Substitutions in a nanobody against a Vibrio DNA-J related domain-containing protein

The target is a DNA-J related domain-containing protein from Vibrio, possibly a single domain of it.

Target sequence: MTGSTECEVKSHRQADNPLLWSVLHLIENNVDGLKIHTLASQLADAGLIPSLDESPEKDLFKRNFLLMNALYQLQELLIPEKWLQVEAMNIQLFSYRSGENAIDKNNPLREYYLDWSHYEADTGEVKRLYG

Starting nanobody, numbered sequentially along the chain: QVQLQESGGGLVQPGGSLRLSCAASGDTDNIIATGWYRQAPGHQRELVAVKTSRGLSLYTESVKGRFTISRDNARKMVYLQMNSLKPEDTAVYYCNANKYNGVDPPYPFQDYWGQGTQVTVSS

In silico complex, binder last:
């Protein structure tokens, strides 16, 4: 058994996200919540997000994909002990369920980012998402 | 470096219980998450349960309410109490620790793995 932190995102629908524990660590240490861009910049400043693509546009997309994937996975893993609100202006753990932090199984963004087949989006898909 | 050694696996009947233990040794400073993954033949390794350094417990859906993870920091032990076992729980269970090294980008976090312990649930 080899210990590995290498990203293995391409092979499976339930692939381990290499950012999962670093994302959770930052959220736990920011009890008053974080904006998503602050979380992304803290990961980058700590060197936790390597270059993921030679294309700057695909690299940005993949970084966002890994971050959002980690957040939505954590929502599911943490209930019922904690409830993770995932909104652009507030990423925050709560001890209680609310409408703002409850998991919405019908959320199209959640469905999109939990599906690893989207990680290798082509250039046209990236432009439509960020265009 | 962190060394992890599992124990407590075995053969058990459906509905039974087992308690897995994981002993950590070596440089255990800055471990931020410790827990258990499992892998059945022909399947990918999956997270089972994790305890964070701040005391949060995470569980995959299929084990919620049946498995309990706990940690004894003084003895450097992590335990997985497995109740109401099902044939679907048959797998090799691996102890895992994620440690923040803090110094060398791009991957300042590193996973350490035990050698695994077999759990078999059959009638």
């Amino acid at each position: 058994m080899t210990g590995s932190t290498e990203c293995e995102v391409k092979s499976h629908r339930q692939a381990d996200n290499p950012l999962l524990w670093s994302v959770l660590h930052l959220i736990e240490n920011n009890v008053d919540g974080l904006k998503i861009h602050t979380l992304a910049s803290q990961l980058a400043d700590a060197g936790l997000i390597p270059s993921l693509d030679e294309s700057p546009e695909k690299d940005l997309f993949k970084r966002n994909f890994l971050l959002m994937n980690a957040l939505y996975q954590l929502q599911e893993l943490l209930i019922p002990e904690k409830w993770l609100q995932v909104e652009a202006m507030n990423i925050q753990l709560f001890s209680y369920r609310s409408g703002e932090n409850a998991i919405d199984k019908n959320n199209p963004l959640r469905e999109y980012y939990l599906d690893w087949s989207h990680y290798e989006a082509d250039t046209g898909e990236v432009k439509r998402l960020y265009g | 470096q962190v060394q992890l050694q599992e124990s407590g696996g075995g053969l058990v009947q459906p509905g039974g219980s087992l308690r897995l233990s994981c002993a950590a040794s070596g440089d255990t400073d800055n471990i931020i998450a410790t827990g258990w993954y499992r892998q059945a033949p022909g399947h990918q390794r999956e997270l089972v349960a994790v305890k964070t350094s701040r005391g949060l417990s995470l569980y995959t859906e299929s084990v919620k309410g049946r498995f309990t993870i706990s940690r004894d920091n003084a003895r450097k032990m992590v335990y997985l109490q497995m109740n109401s076992l099902k044939p679907e729980d048959t797998a090799v269970y691996y102890c895992n620790a994620n440690k923040y090294n803090g110094v060398d980008p791009p991957y300042p976090f590193q996973d350490y793995w035990g050698q695994g312990t077999q759990v078999t649930v059959s009638s």

All structures and binding outcomes here are computer predictions, not measurements.

The first step is Leu56Phe in the binder's CDR2, where leucine rests against target Glu28 and Lys82. Following this substitution, the nanobody is predicted to bind far more weakly. It has no reliable placement on the target, so crowding by the rigid ring is only a possible cause. The starting design remains the parent sequence, on which the next step builds.

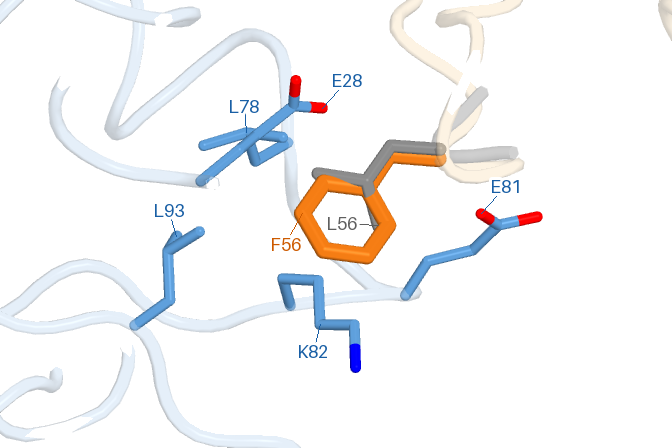
Leu56Phe near target Glu28, Glu81 and Lys82, with the old side chain gray, the new one orange and target residues blue. Here and below, any dashes link polar atoms that lie close in one sampled model; the discussion ignores those that don't recur across predictions.

Tyr100Glu replaces a CDR3 tyrosine that has no consistent target contact. Predicted affinity increases relative to the parent sequence. The glutamate only grazes target His25, while binder Leu47 gains contact with target Leu77. A polar side chain may suit this edge of the interface better than a ring. Glu100 is carried forward.

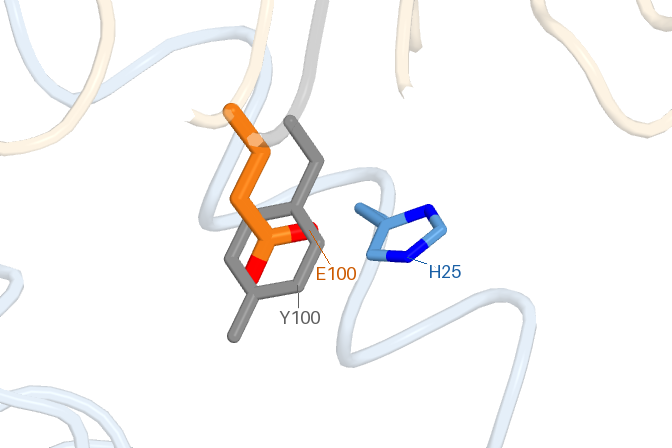
Tyr100Glu beside target His25.

The next step pairs Thr52Arg with Gly55Asn in CDR2. Thr52 lies against target Glu28 and hydrogen-bonds to it, while Gly55 brushes target Glu81. The pair seems unfavorable to predicted binding and is dropped. Arg52 forms a salt bridge with target Glu28 and reaches Trp21 and Leu24, and Asn55 stays peripheral. However, binder Ile32 loses target Trp21 and His25, and binder Tyr37 loses its hydrogen bond to Trp21. The long arginine may disturb more than its salt bridge repays.

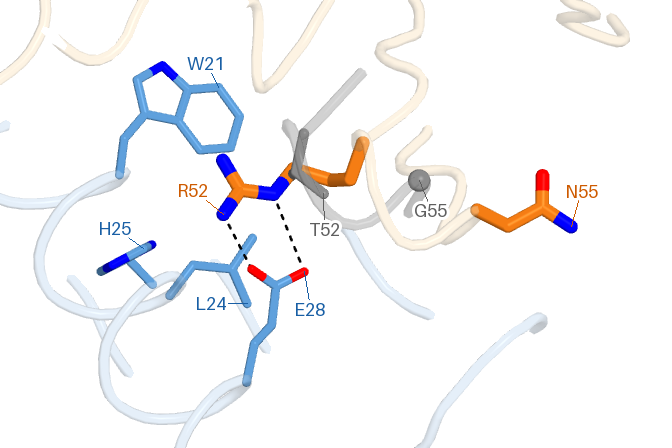
Thr52Arg and Gly55Asn with target Trp21, Leu24, His25 and Glu28.

Leu56Glu and Leu58Val also come together in CDR2. Leu56 touches target Glu28 and Lys82, and Leu58 sits among target Trp21, Leu24, Leu77 and Leu78. With both substitutions, the nanobody is expected to bind much more weakly, and neither is kept. No dependable bound arrangement emerges. Glutamate could repel target Glu28, and valine could underfill the hydrophobic patch, but their effects cannot be separated.

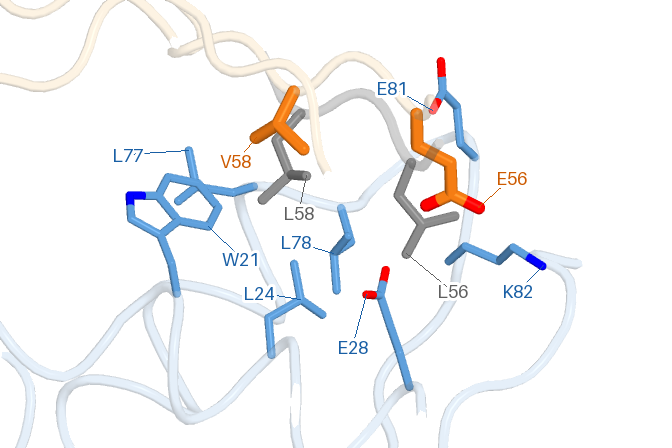
Leu56Glu and Leu58Val with target Trp21, Leu24, Glu28, Leu77, Leu78 and Lys82.

Leu56Ser changes the same leucine beside target Glu28 and Lys82, and Pro108Gly removes a CDR3 proline resting on target Leu48. Computed affinity rises over that of the parent sequence. Ser56 hydrogen-bonds to both charged residues, Gly108 only skims Leu48, and binder Tyr107 gains contact with target Gly47. A small hydroxyl can both donate and accept hydrogen bonds, and glycine may let CDR3 settle differently, so either could contribute. Both are carried forward.

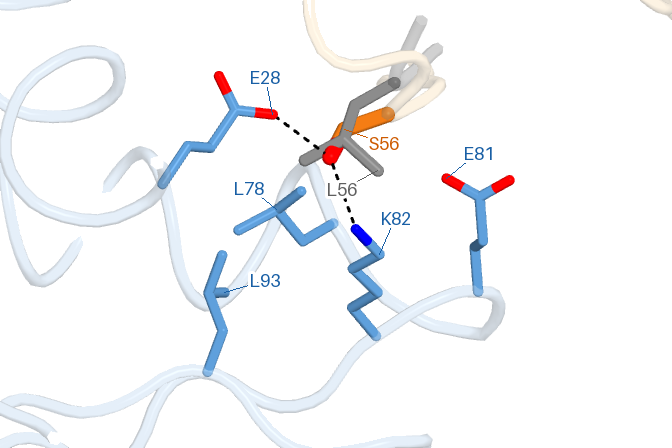
Leu56Ser with target Glu28, Glu81 and Lys82.

Asn98His alters a CDR3 residue lying against target Trp21. Placed in the parent sequence, it appears favorable to modelled binding. Histidine touches the same tryptophan, while binder Phe109 loses contact with target Leu48. The imidazole may offer the indole a broader packing surface than the amide does, although the contacts alone do not explain the gain. His98 joins the parent sequence.

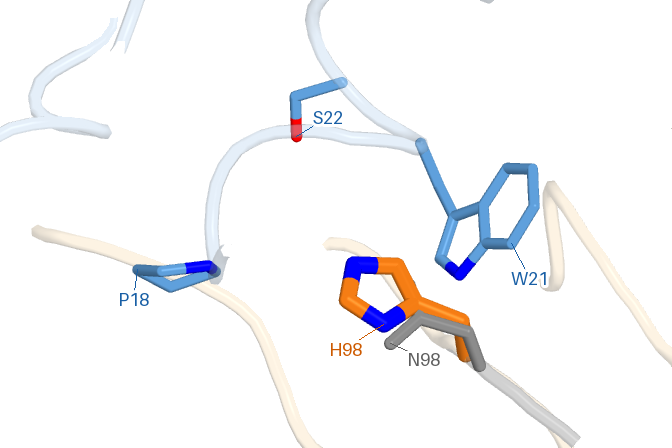
Asn98His with target Pro18, Trp21 and Ser22.

Leu58Trp changes the CDR2 leucine nestled among target Trp21, Leu24, Leu77 and Leu78. Following it, the nanobody is predicted to bind far more weakly. The variant cannot be placed on the target with confidence. The patch probably fits leucine closely and has no room for an indole, however hydrophobic. Leu58 stays.

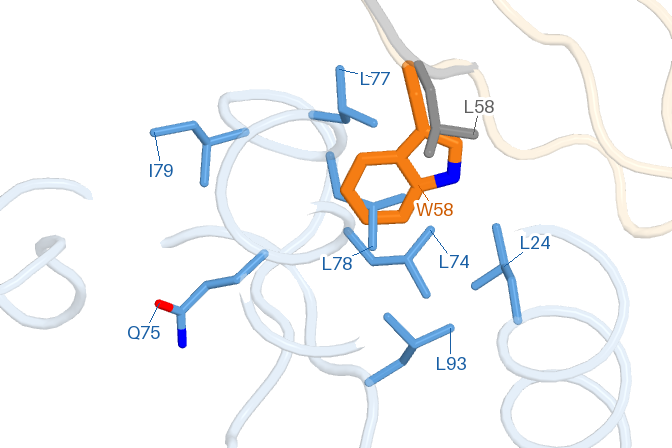
Leu58Trp, laid onto the earlier design's pose, with target Leu24, Leu74, Leu77 and Leu78.

Phe109Ile replaces a CDR3 ring that now contacts target Pro18. Predicted affinity is roughly maintained. Isoleucine lies against target Leu48 instead, so one nonpolar contact may simply stand in for another. The parent sequence keeps Phe109.

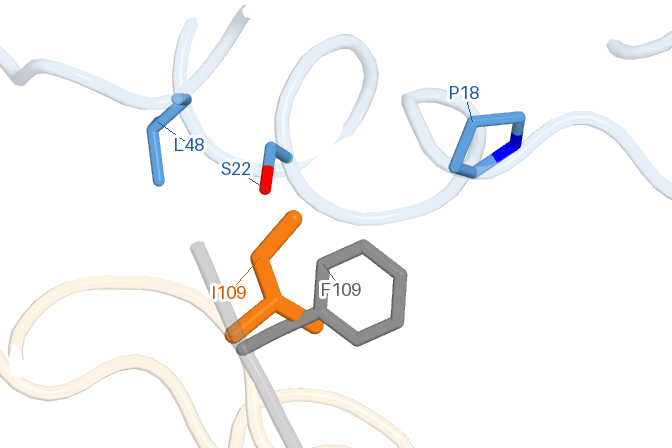
Phe109Ile with target Pro18, Ser22 and Leu48.

The next step combines Ala33Met in CDR1 with Gly108Met in CDR3. Ala33 touches target Trp21, and Gly108 now shares a backbone hydrogen bond with target Gly47. The combination seems strongly unfavorable to computed binding. Met33 reaches target Trp21, Leu24 and His25, Met108 meets target Leu48, and the nanobody shifts. Binder Arg54 and Tyr107 gain packing, but binder Ile32, Thr52 and Ser57 lose their links to target Trp21, Leu24 and Glu81, respectively. The added bulk probably pushes the binder out of its seat. Neither methionine is kept.

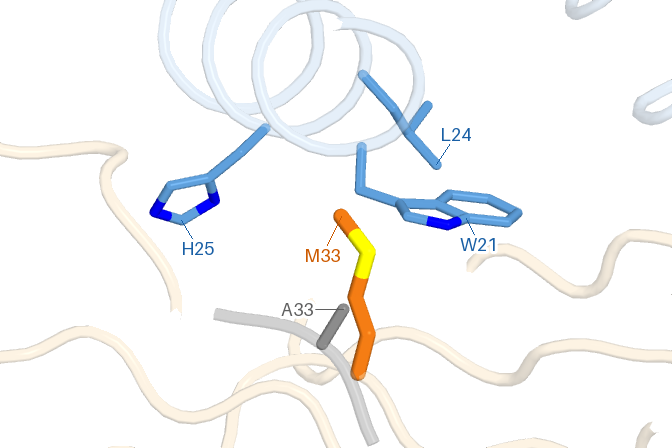
Ala33Met with target Trp21, Leu24 and His25.

Gly55Asn now comes alone, at the CDR2 glycine that brushes target Glu81. The nanobody is expected to bind about as strongly as before, and the parent sequence is unchanged. Asparagine also makes only glancing contact with Glu81, while binder Ser56 loses its hydrogen bond to target Lys82. This points to Thr52Arg as the likelier cause of the earlier paired loss, though the parent sequence has since changed.

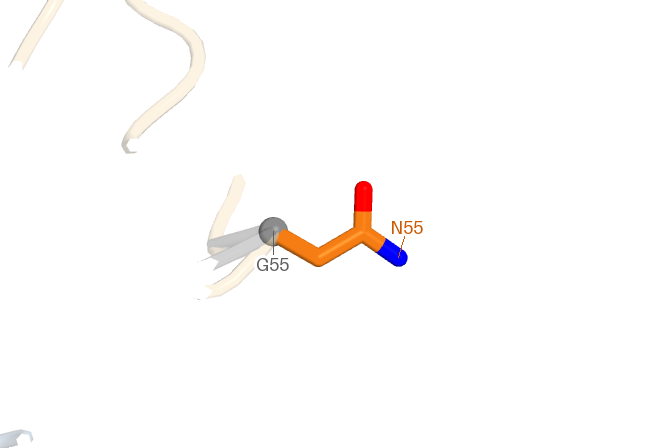
Gly55Asn, with no target residue close enough to be drawn.

Ala33Pro changes the CDR1 alanine against target Trp21, and Glu100Ser changes the CDR3 glutamate, which now hydrogen-bonds to target Ser22. Modelled affinity falls sharply, and the pair is discarded. There is no trustworthy complex to inspect. Proline may distort the backbone beside the tryptophan, or serine may be too short to reach Ser22.

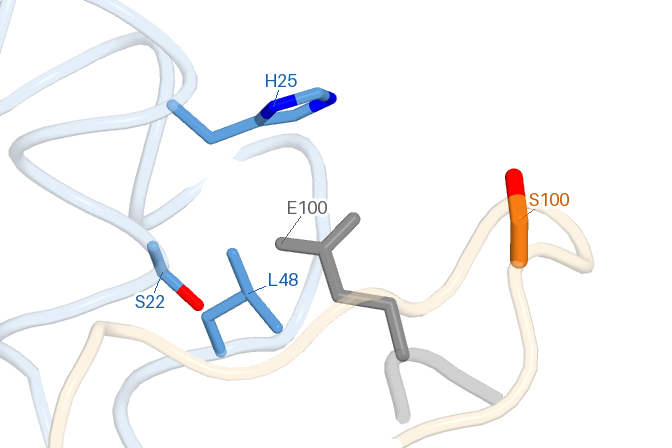
Glu100Ser, laid onto the earlier design's pose, with target Ser22, His25 and Leu48.

Pro106Arg affects a CDR3 residue with no persistent target contact in the parent sequence. It seems inconsequential for predicted binding. Arginine finds no lasting partner either, which may be why so large a chemical change matters so little. Pro106 is retained.

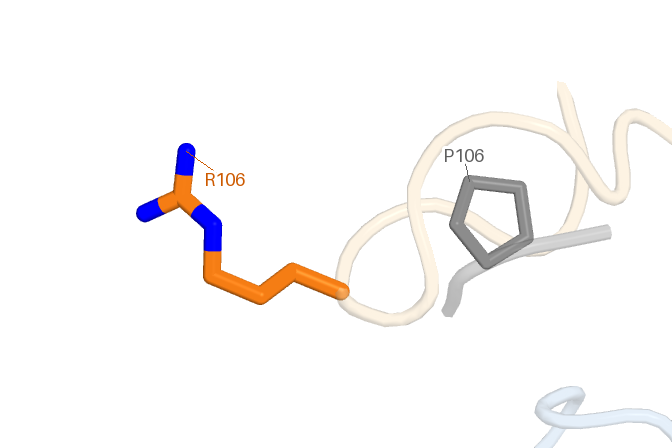
Pro106Arg, with the old binder laid onto the new pose and no target residue near enough to draw.

Gly55Tyr and Gly108Ala replace the CDR2 glycine near target Glu81 and the CDR3 glycine bonded to the backbone of target Gly47. Following these substitutions, predicted binding is much weaker. Tyr55 makes no stable contact, Ala108 touches target Leu48 in place of the backbone bond, and binder Ser56 loses its bond to target Lys82. Either loop may need a conformation that the new residue disfavors, although position 55 does tolerate asparagine. Both glycines stay.

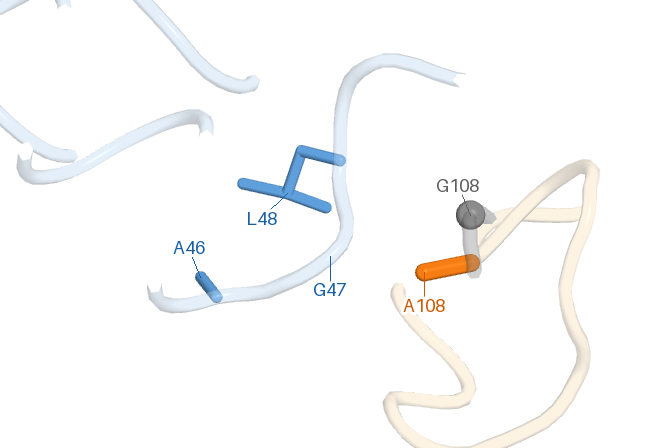
Gly108Ala with target Ala46, Gly47 and Leu48.

Tyr107Ile changes a CDR3 tyrosine in light contact with target Gly47 and Leu48. Computed affinity holds at about the level of the parent sequence. Isoleucine only grazes Gly47, suggesting that the ring contributes little here. The substitution is not adopted.

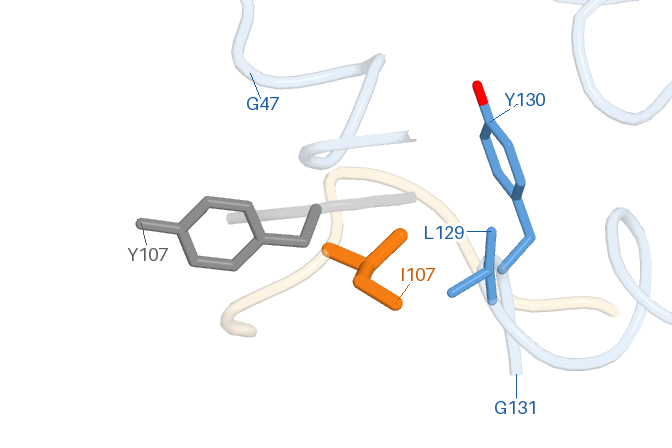
Tyr107Ile with target Gly47, Leu129 and Tyr130.

Glu100Tyr restores the starting residue in place of the CDR3 glutamate that hydrogen-bonds to target Ser22. The reversal appears unfavorable to modelled binding. Tyrosine lies against target His25 and Leu48, and binder His98 gains a hydrogen bond to target Trp21, but the bond to Ser22 is gone. As with the earlier Tyr100Glu, glutamate is preferred, perhaps because its polar contact is worth more than the ring's packing. Glu100 remains.

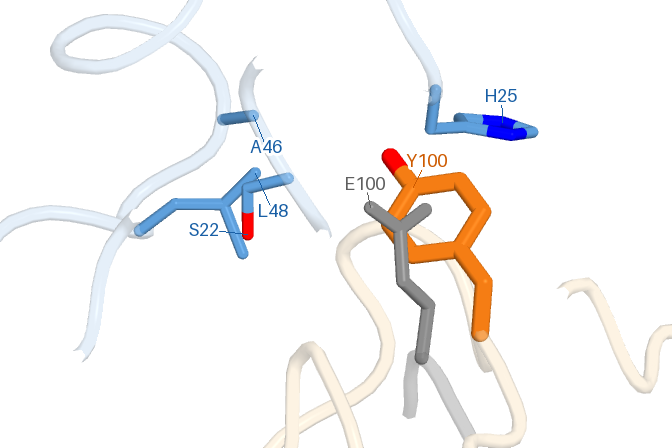
Glu100Tyr with target Ser22, His25 and Leu48.

Ser56Lys replaces the CDR2 serine that bridges target Glu28 and Lys82. With it, the nanobody is predicted to bind far more weakly. Lysine forms a salt bridge with target Glu28 and touches Glu81, but the binder moves. Binder Arg45, Arg54 and His98 gain polar contacts, while binder Thr52 loses its hold on target Leu24 and Glu28. The long side chain probably cannot fit the original arrangement, despite its complementary charge. Ser56 is kept.

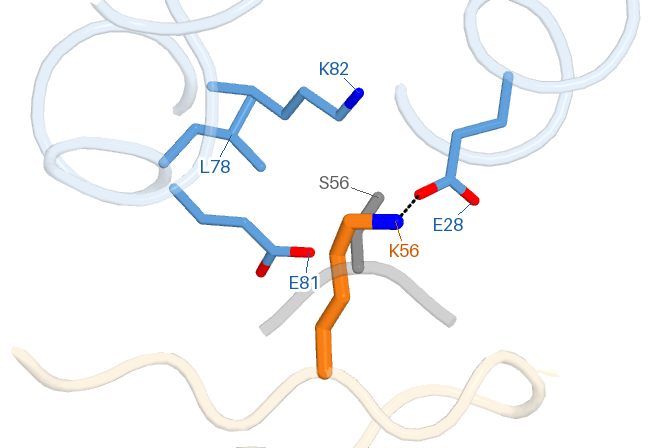
Ser56Lys with target Glu28, Glu81 and Lys82.

Val50Asn and Thr52Val both lie in CDR2. Val50 rests on target Trp21, and Thr52 touches target Leu24 and hydrogen-bonds to Glu28. Expected affinity decreases greatly against the parent sequence, and no convincing bound structure results. Asparagine would put a polar amide against the indole, and valine lacks threonine's hydroxyl, so either could be responsible. Neither is carried forward.

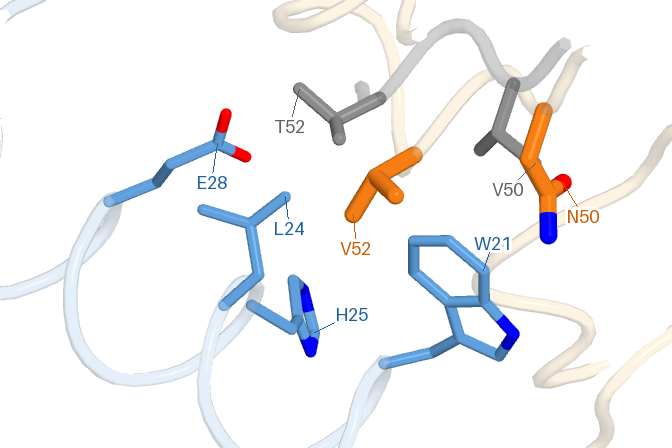
Val50Asn and Thr52Val with target Trp21, Leu24, His25 and Glu28.

The best design overall carries Leu56Ser, Asn98His, Tyr100Glu and Pro108Gly. It is predicted to bind far better than the starting nanobody, with a confidently modelled interface.

Final sequence: QVQLQESGGGLVQPGGSLRLSCAASGDTDNIIATGWYRQAPGHQRELVAVKTSRGSSLYTESVKGRFTISRDNARKMVYLQMNSLKPEDTAVYYCNAHKENGVDPPYGFQDYWGQGTQVTVSS

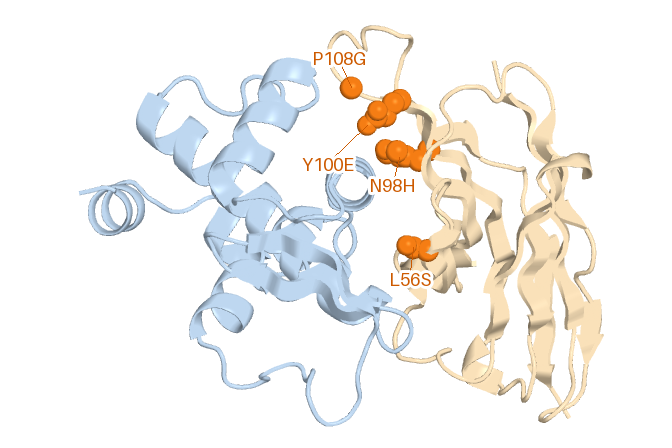
The final complex, with the target pale blue, the binder pale orange and side chains that differ from the start as orange spheres.

The predictions favor a close, largely nonpolar fit around target Trp21. Binder Ile32, Ala33, Leu47, Val50 and His98 surround it, and Tyr37 adds a hydrogen bond. A medium-sized aliphatic residue at binder position 58 extends this packing to target Leu24, Leu77 and Leu78. Binder Ser57, Tyr59 and Lys64 add hydrogen bonds involving backbone atoms along the target's Glu76 to Glu81 stretch, though these positions are untested.

Around target Glu28, the predictions favor small hydroxyl side chains, threonine at binder position 52 and serine at 56, with Arg54 reaching target Asn29. In CDR3 they favor glutamate at 100, facing target Ser22, and probably glycine at 108 beside target Gly47, although position 108 only ever changes alongside another. Binder positions 106, 107 and 109 tolerate the substitutions tried.

The clearest things to avoid in the binder are phenylalanine or lysine at 56, tryptophan at 58 and tyrosine at 100. Paired substitutions also caution against replacing Ala33, Val50 or Thr52. On this target, an added salt bridge or extra packing does not improve predicted binding when it disrupts the existing fit around Trp21 and Glu28.